Scientist: The target is a bacterial sulfurtransferase, and the site is a mostly helical surface mixing hydrophobic and charged residues. The binder is a 93-residue miniprotein.

Target sequence: MSDILKRIHSPASVRNDPNGNLFGAIPWSEHEAIERAAEIGITMNDNQWDIVLFVRDYYRGRGDEASAREVMKALGEEFAGDGGRKWLYQCFPGGPVNQASFIAGIPIPSGASDPSFGSRL

Starting binder: NSMKYFDPSRLPFLALKYAKAKEEEDPEKIEYERERIRRVIRETVDNGYGEEILAFFYRFREEAEKKGASPELLKAIDLTIEDLKKEIEKRKQ

Backbone model:
């Protein structure tokens, strides 16, 4: 995360979950996300933060009902202008859905690691 | 609820992307990031986070100035603040 943002935190996403929809993610923090990323070899730059925060919000709206394919479709649409799926895999080589969900402290959506589709999501 | 890819704390990162597009003088990227910021602002205010994120952006502006942020970043933050204020005001009418 850029130096400026490191000095300030958004109270809306890190400490506030007014709908109570985030399963297993409370409490979650910037520090916890960085530790989770380190466990899987991911450096949290601004692009990783943007993707992780998007995935947390998507989970808040959909809960456990979103499949890995649905999350990947949502990511591809939201980040199309950044380069789409190719760019997402550059940010998260082990699978954008799998890795971003883990860092986000939410359950990994079903099908994220299904090898019968040829690649991790 | 139709908020399938919304997170209010994304706005600072989108402002950074907009500022970078402005620094690079890339008109297609500038328009892309501008429209994404507008969409996320509408979603932020619709979900009740408008005042909270506006307060965050005032702190963001203060820290950015202290750290010697580029004119493009300061302008991107100010533009986002103005858009947030306008959207919040629309909901009061």
């Amino acid at each position: 995360m850029s130096d400026i943002l490191k000095r300030i935190h958004s109270p809306a996403s890190v400490r506030n979950d007014p709908n109570g929809n985030l399963f297993g993610a409370i409490p979650w923090s910037e520090h916890e996300a960085i530790e989770r990323a380190a466990e899987i070899g991911i450096t949290m730059n601004d692009n990783q933060w943007d993707i992780v925060l998007f995935v947390r919000d998507y989970y808040r709206g959909r809960g456990d009902e979103a499949s890995a394919r649905e999350v990947m479709k949502a990511l591809g649409e939201e980040f199309a202008g950044d380069g789409g799926r190719k760019w997402l895999y550059q940010c998260f080589p082990g699978g954008p859905v799998n890795q971003a969900s883990f860092i986000a402290g939410i359950p990994i959506p079903s099908g994220a690691s299904d090898p019968s589709f040829g690649s991790r999501l | 609820n139709s908020m399938k890819y919304f997170d209010p704390s994304r706005l600072p990162f989108l402002a950074l992307k907009y500022a970078k597009a402005k620094e690079e003088e890339d008109p297609e990227k500038i328009e892309y990031e501008r429209e994404r910021i507008r969409r996320v602002i509408r979603e932020t205010v619709d979900n009740g986070y408008g005042e909270e994120i506006l307060a965050f952006f005032y702190r963001f502006r203060e820290e950015a100035e202290k750290k010697g942020a580029s004119p493009e970043l300061l302008k991107a933050i100010d533009l986002t603040i103005e858009d947030l204020k306008k959207e919040i005001e629309k909901r009061k009418q």

Colleague: The structures are modelled, and every effect on binding is predicted from them rather than measured.

Scientist: What does p.Glu33Leu/p.Arg39Tyr/p.Lys67Leu do to the binder?

Colleague: Glu33 sits near target Asp82, Arg39 forms a salt bridge with target Glu78, and Lys67 lies against target Ile4 and Arg7. Predicted binding is far weaker, with no reliable placement for the mutant. Losing the bridge may outweigh any relief of charge repulsion.

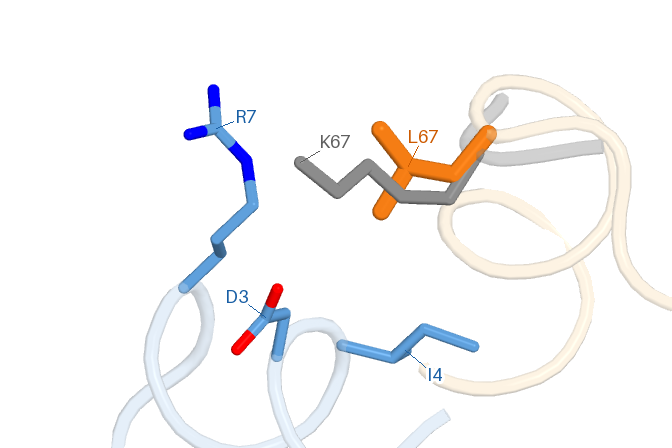
Binder p.Lys67Leu, old side chain gray and new orange, beside target Asp3, Ile4 and Arg7 in blue. Each close-up shows one of several predicted models, with close polar atoms joined by dashes; the description keeps to bonds found in a majority of the models.

Scientist: And p.Asp7Ser/p.Arg39Glu?

Colleague: Loop residue Asp7 grazes target Leu53, Arg56 and Asp57, while Arg39 pairs with target Glu78. This mutant comes out far behind in the prediction, its position uncertain. The charge reversal probably turns attraction into repulsion.

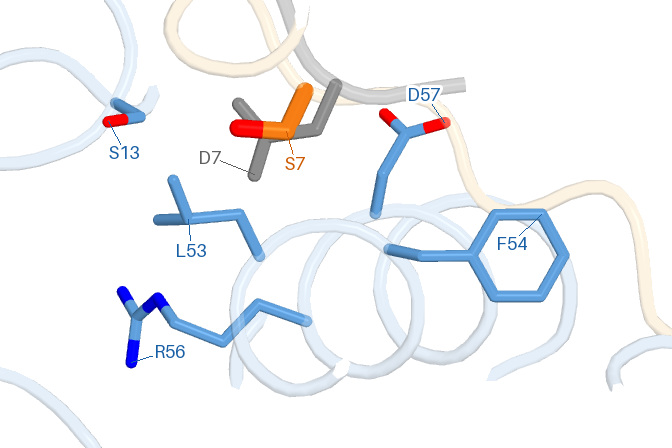
Binder p.Asp7Ser, overlaid on the earlier pose, near target Leu53, Arg56 and Asp57.

Scientist: What about p.Ser9Leu/p.Leu16Ile, in the first helix?

Colleague: Ser9 brushes target Ser10 and Leu53, and Leu16 rests on target Leu5. Predicted affinity is higher, so this becomes the working design. Leu9 meets target His9, and Ile16 keeps target Leu5. The binder shifts, its Arg10 trading a bridge with target Asp50 for one with Asp57. Added hydrophobic packing may help, though neither replacement is isolated.

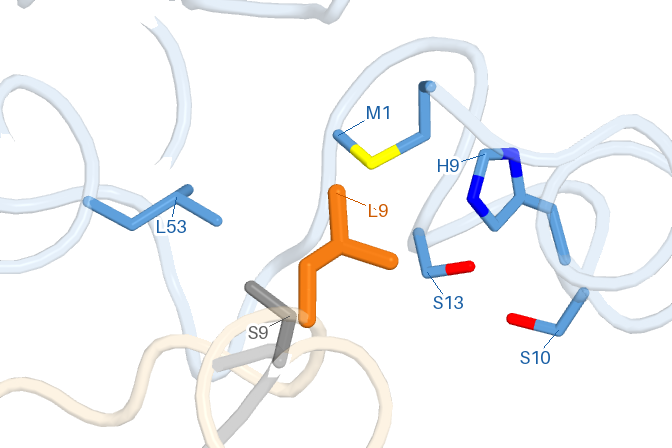
Binder p.Ser9Leu near target His9, Ser10 and Leu53.

Scientist: How does p.Tyr5Ala/p.Lys17Tyr/p.Tyr32Arg fare?

Colleague: Tyr5 leans on target Arg56 and Arg60, and Lys17 bridges to target Asp50. Tyr32 touches target Gly81 and hydrogen-bonds to target Asp82 and the Glu78 backbone. The set is predicted to weaken binding greatly, and no dependable complex emerges, plausibly because packing and polar links go together.

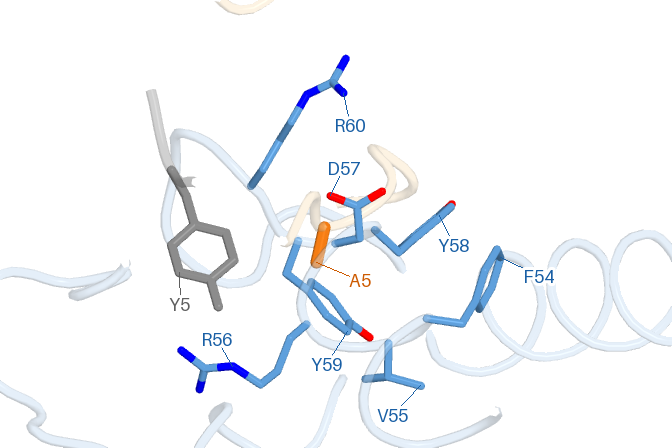
Binder p.Tyr5Ala, overlaid on the earlier pose, near target Arg56 and Arg60.

Scientist: And p.Phe6Leu/p.Arg10Met/p.Phe13Tyr?

Colleague: Phe6 skims target Gly20. Arg10 lies across target Leu53 and Phe54, bridging to Asp57 and Glu78, and Phe13 contacts target Asp46, Trp49, Asp50 and Leu53. Predicted affinity is much lower, and the docking is unresolved. One likely cause is that methionine cannot form arginine's salt bridges.

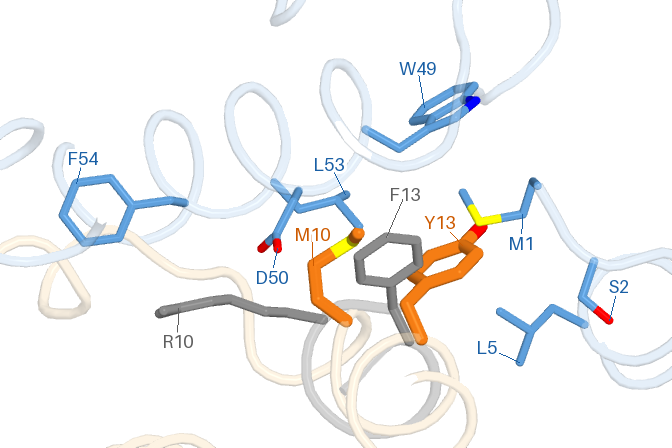
Binder p.Arg10Met/p.Phe13Tyr, overlaid on the earlier pose, near target Trp49, Asp50, Leu53 and Phe54.

Scientist: What happens with p.Arg10Lys/p.Phe13Asn/p.Phe56Met?

Colleague: Arg10 and Phe13 have those same partners, and Phe56, in the third helix, covers target Ile8. This is predicted to diminish binding sharply, leaving no trustworthy pose. Keeping the positive charge is not enough here; arginine's shape or the aromatic packing may matter.

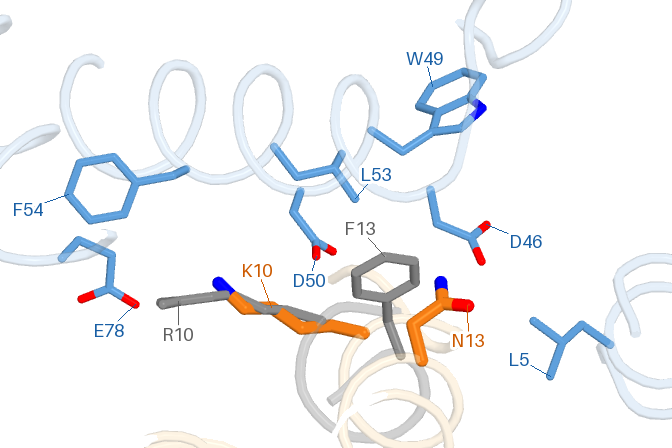
Binder p.Arg10Lys/p.Phe13Asn near target Asp46, Leu53, Phe54 and Glu78.

Scientist: And p.Arg10Val/p.Ile16Asn?

Colleague: Arg10 reaches target Asp57 and Glu78, and Ile16 sits on target Leu5. Predicted binding is much weaker, with placement unclear. Presumably valine forfeits the bridges while polar asparagine suits the leucine poorly.

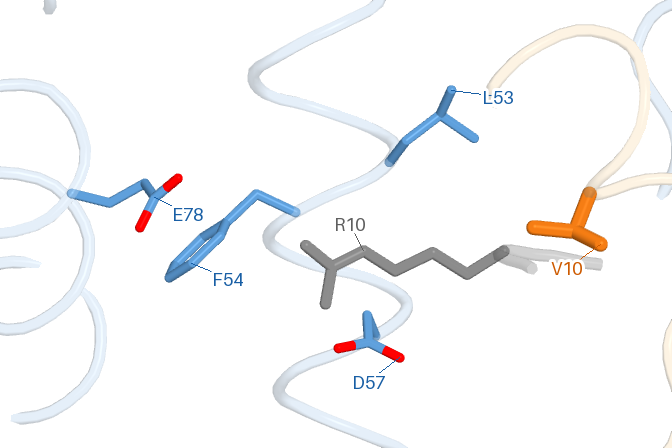
Binder p.Arg10Val near target Leu53, Phe54, Asp57 and Glu78.

Scientist: What of p.Leu9Trp/p.Phe56Ser/p.Lys67Leu?

Colleague: Leu9 touches target His9, and Phe56 target Ile8. Lys67 bridges to target Asp3 alongside Ile4 and Arg7. The mutant comes out behind in the prediction. Trp9 spreads over target Met1, His9, Trp28 and Leu53, but Ser56 hardly reaches Ile8, Leu67 keeps its packing without the bridge, and binder Phe60 leaves target Leu5. The third helix's losses may outweigh tryptophan's added contacts.

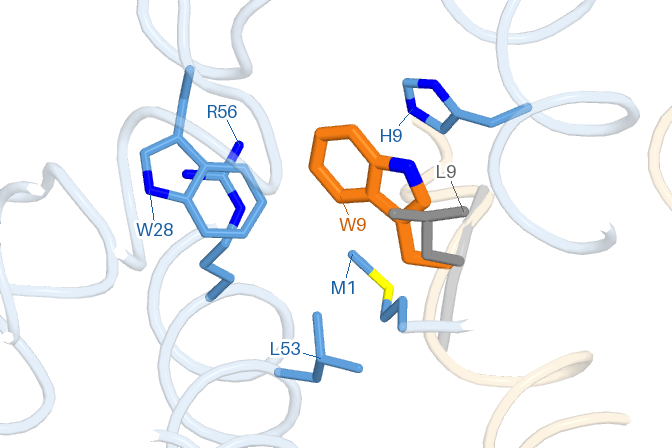
Binder p.Leu9Trp near target Met1, His9, Trp28 and Leu53.

Scientist: And p.Lys17Tyr/p.Asn47Gln?

Colleague: Lys17 pairs with target Asp50, and binder Asn47 touches target Arg60. Predicted affinity is far lower, without a credible pose. Losing lysine's charge is the likelier cause, since the other replacement is conservative.

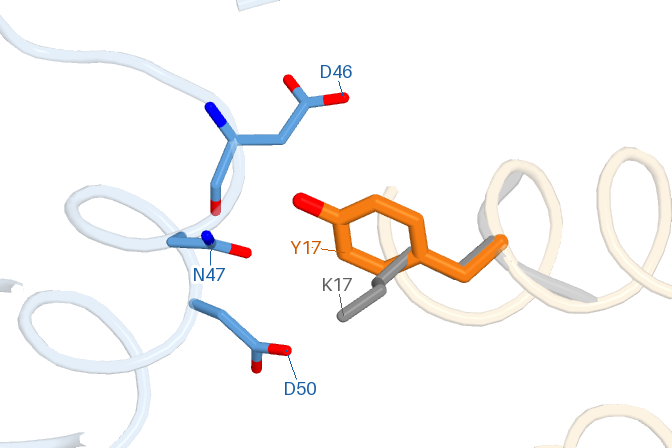
Binder p.Lys17Tyr, overlaid on the earlier pose, near target Asp46, Asn47 and Asp50.

Scientist: How about p.Lys17His/p.Phe56Leu?

Colleague: The old residues meet target Asp50 and Ile8, respectively. The pair is predicted to weaken binding severely, and its contacts cannot be assigned. Histidine, shorter and mostly neutral, probably cannot sustain the salt bridge, though Leu56 may contribute.

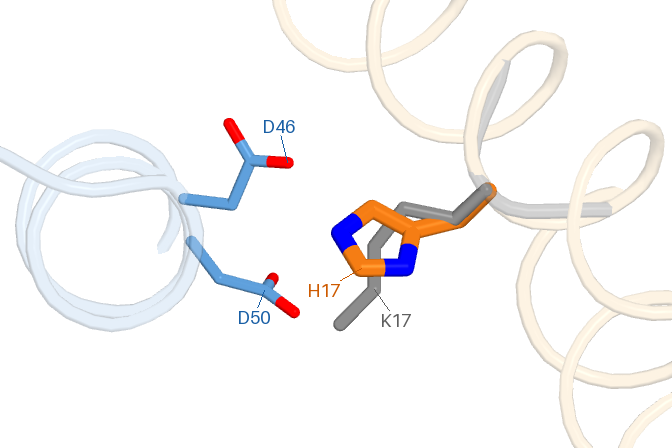
Binder p.Lys17His, overlaid on the earlier pose, near target Asp46 and Asp50.

Scientist: And p.Pro12Gly/p.Phe13Val/p.Glu33His?

Colleague: Pro12 rests on target Leu5, Phe13 on target Asp46, Trp49, Asp50 and Leu53, and Glu33 now sits near target Asp50. These replacements are predicted to boost binding greatly, and they join the working design. Val13 contacts target Met1, Asp46 and Asp50, while Gly12 and His33 only graze target Leu5 and Asp82, respectively.

The binder shifts again: Phe6 gains target Val14, Lys17 presses on target Asp50 and hydrogen-bonds to target Asn47, and Asp7 loses a bridge to target Arg56. Less bulk and less repulsion may let it seat better, but no single replacement can take the credit.

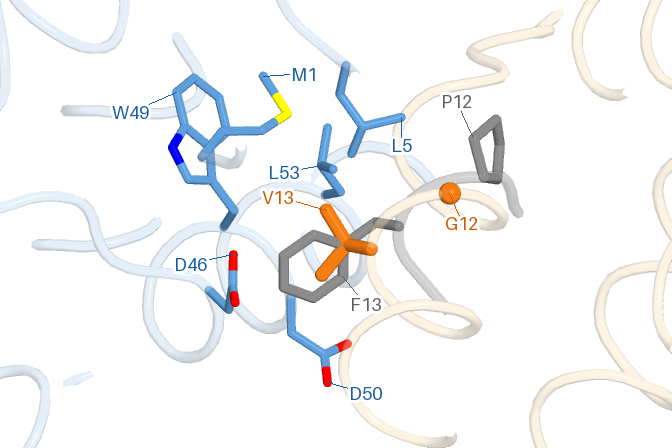
Binder p.Pro12Gly/p.Phe13Val near target Met1, Leu5, Asp46 and Asp50.

Scientist: What does p.Leu14Ile/p.Lys67Arg do?

Colleague: Leu14 skims target Asp50, and Lys67 lies on target Ile4. Predicted binding is about the same, so neither replacement is kept. Those contacts persist, and Arg67 adds target Arg7, where repulsion may offset packing. Binder Tyr5 and Arg36 lose packing against target Arg56 and Phe79, respectively.

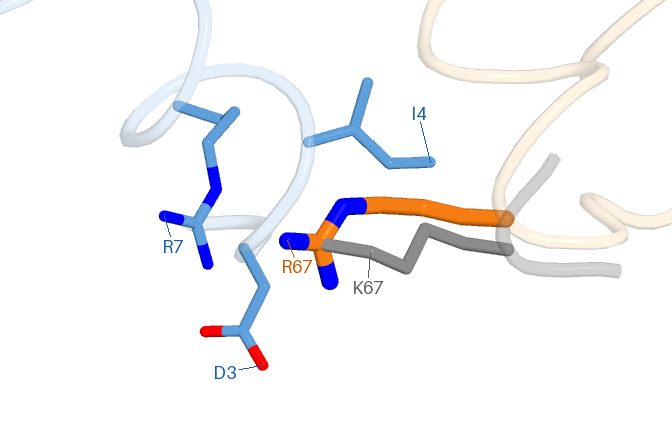
Binder p.Lys67Arg near target Asp3, Ile4 and Arg7.

Scientist: And p.Lys22Glu/p.Tyr49Met?

Colleague: Lys22 has no lasting partner, and Tyr49 brushes target Val14. Predicted affinity is essentially unchanged, and the working design stays. Neither new residue engages the target steadily. Binder Tyr5 gains target Asp17 and a backbone hydrogen bond with Arg60, perhaps balancing Phe6 leaving target Val14 and Glu63 leaving target Arg7.

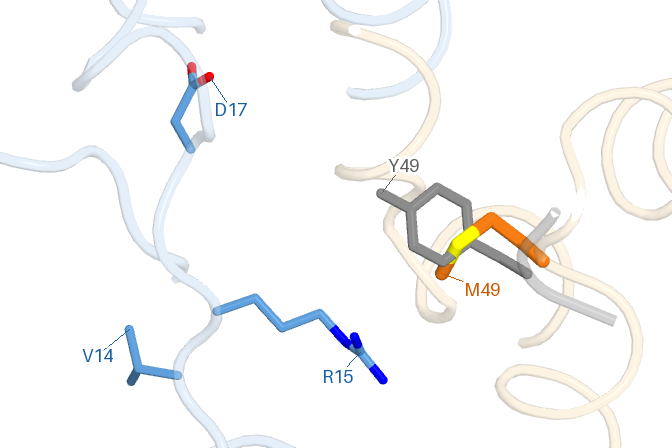
Binder p.Tyr49Met near target Val14, Arg15 and Asp17.

Scientist: What about p.Tyr5Gln/p.Arg36Asn/p.Ala64Thr?

Colleague: Tyr5 contacts target Leu22, Arg56 and Arg60. Arg36 bridges to target Asp50 and Glu78 while touching Phe79, and Ala64 meets target Ile4. The mutant comes out far behind in the prediction, with no settled position. The lost bridges are a plausible cause, though all three replacements alter contacting residues.

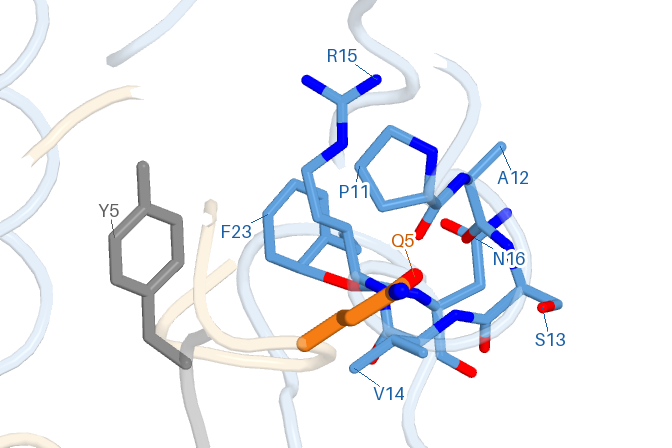
Binder p.Tyr5Gln, overlaid on the earlier pose, near target Val14, Arg15 and Phe23.

Scientist: And p.Lys67Arg/p.Lys92Arg?

Colleague: Lys67 touches target Ile4, while Lys92 has no regular target contact. Predicted binding holds about level, and neither replacement carries forward. Arg67 again adds like-charged target Arg7, Arg92 stays unengaged, and binder Phe6 loses target Val14. Lysine and arginine seem interchangeable here.

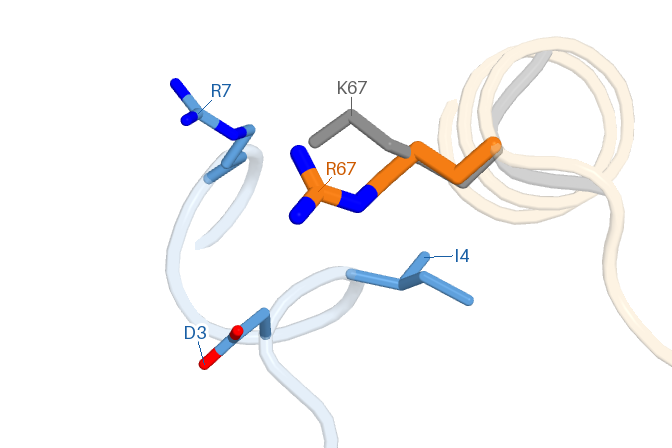
Binder p.Lys67Arg beside target Asp3, Ile4 and Arg7.

Scientist: How does p.Ser2Ala/p.Arg36Glu/p.Glu63Tyr fare?

Colleague: Binder Ser2 lacks a steady partner, Arg36 pairs with target Asp50 and Glu78, and Glu63 lies against target Ile4 and Arg7. Predicted binding is far weaker, and the arrangement is uncertain. Glu36 would probably repel the acids that arginine attracts.

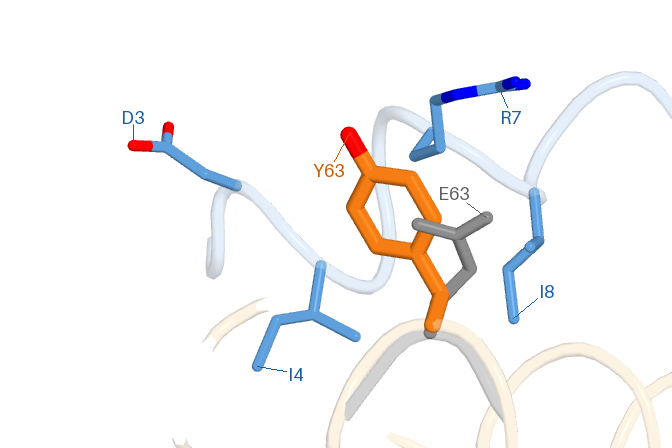
Binder p.Glu63Tyr, overlaid on the earlier pose, near target Ile4, Arg7 and Ile8.

Scientist: Which design is best overall?

Colleague: The one carrying p.Ser9Leu/p.Pro12Gly/p.Phe13Val/p.Leu16Ile/p.Glu33His. Its interface is modelled with confidence, and its predicted binding is far stronger than the starting binder's.

Final sequence: NSMKYFDPLRLGVLAIKYAKAKEEEDPEKIEYHRERIRRVIRETVDNGYGEEILAFFYRFREEAEKKGASPELLKAIDLTIEDLKKEIEKRKQ

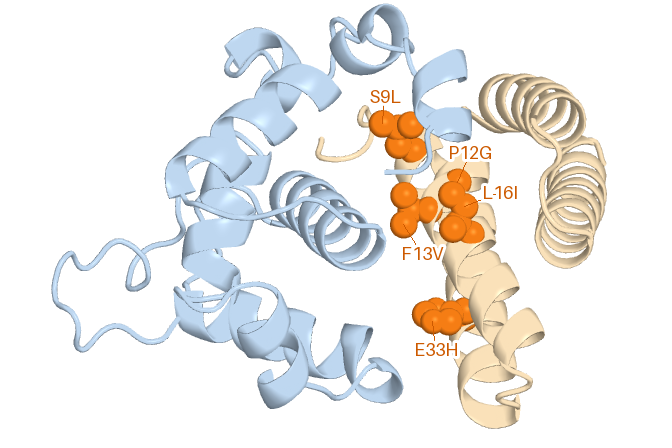
The final complex, target pale blue and binder pale orange, with side chains that differ from the start as orange spheres.

Scientist: So what does this target want from a binder?

Colleague: The predictions favor positive side chains facing its acids: Arg10 at target Asp57, Lys17 at target Asp50 and Asp82, Arg36 at target Asp50 and Glu78, and Arg39 at target Glu78. They also favor hydrophobic cover for target Met1, Ile4, Leu5 and Ile8, supplied by binder Leu9, Ile16, Phe56 and Phe60. Binder Tyr5 and Tyr32 add aromatic packing, with hydrogen bonds from Tyr32. Small residues at binder positions 12 and 13 are favored together with a non-acidic 33, while 67 accepts lysine or arginine.

They argue against neutralizing or reversing the charges facing those acids, or stripping hydrophobic bulk from position 56. Because every mutant combines replacements, each single-position preference remains an inference.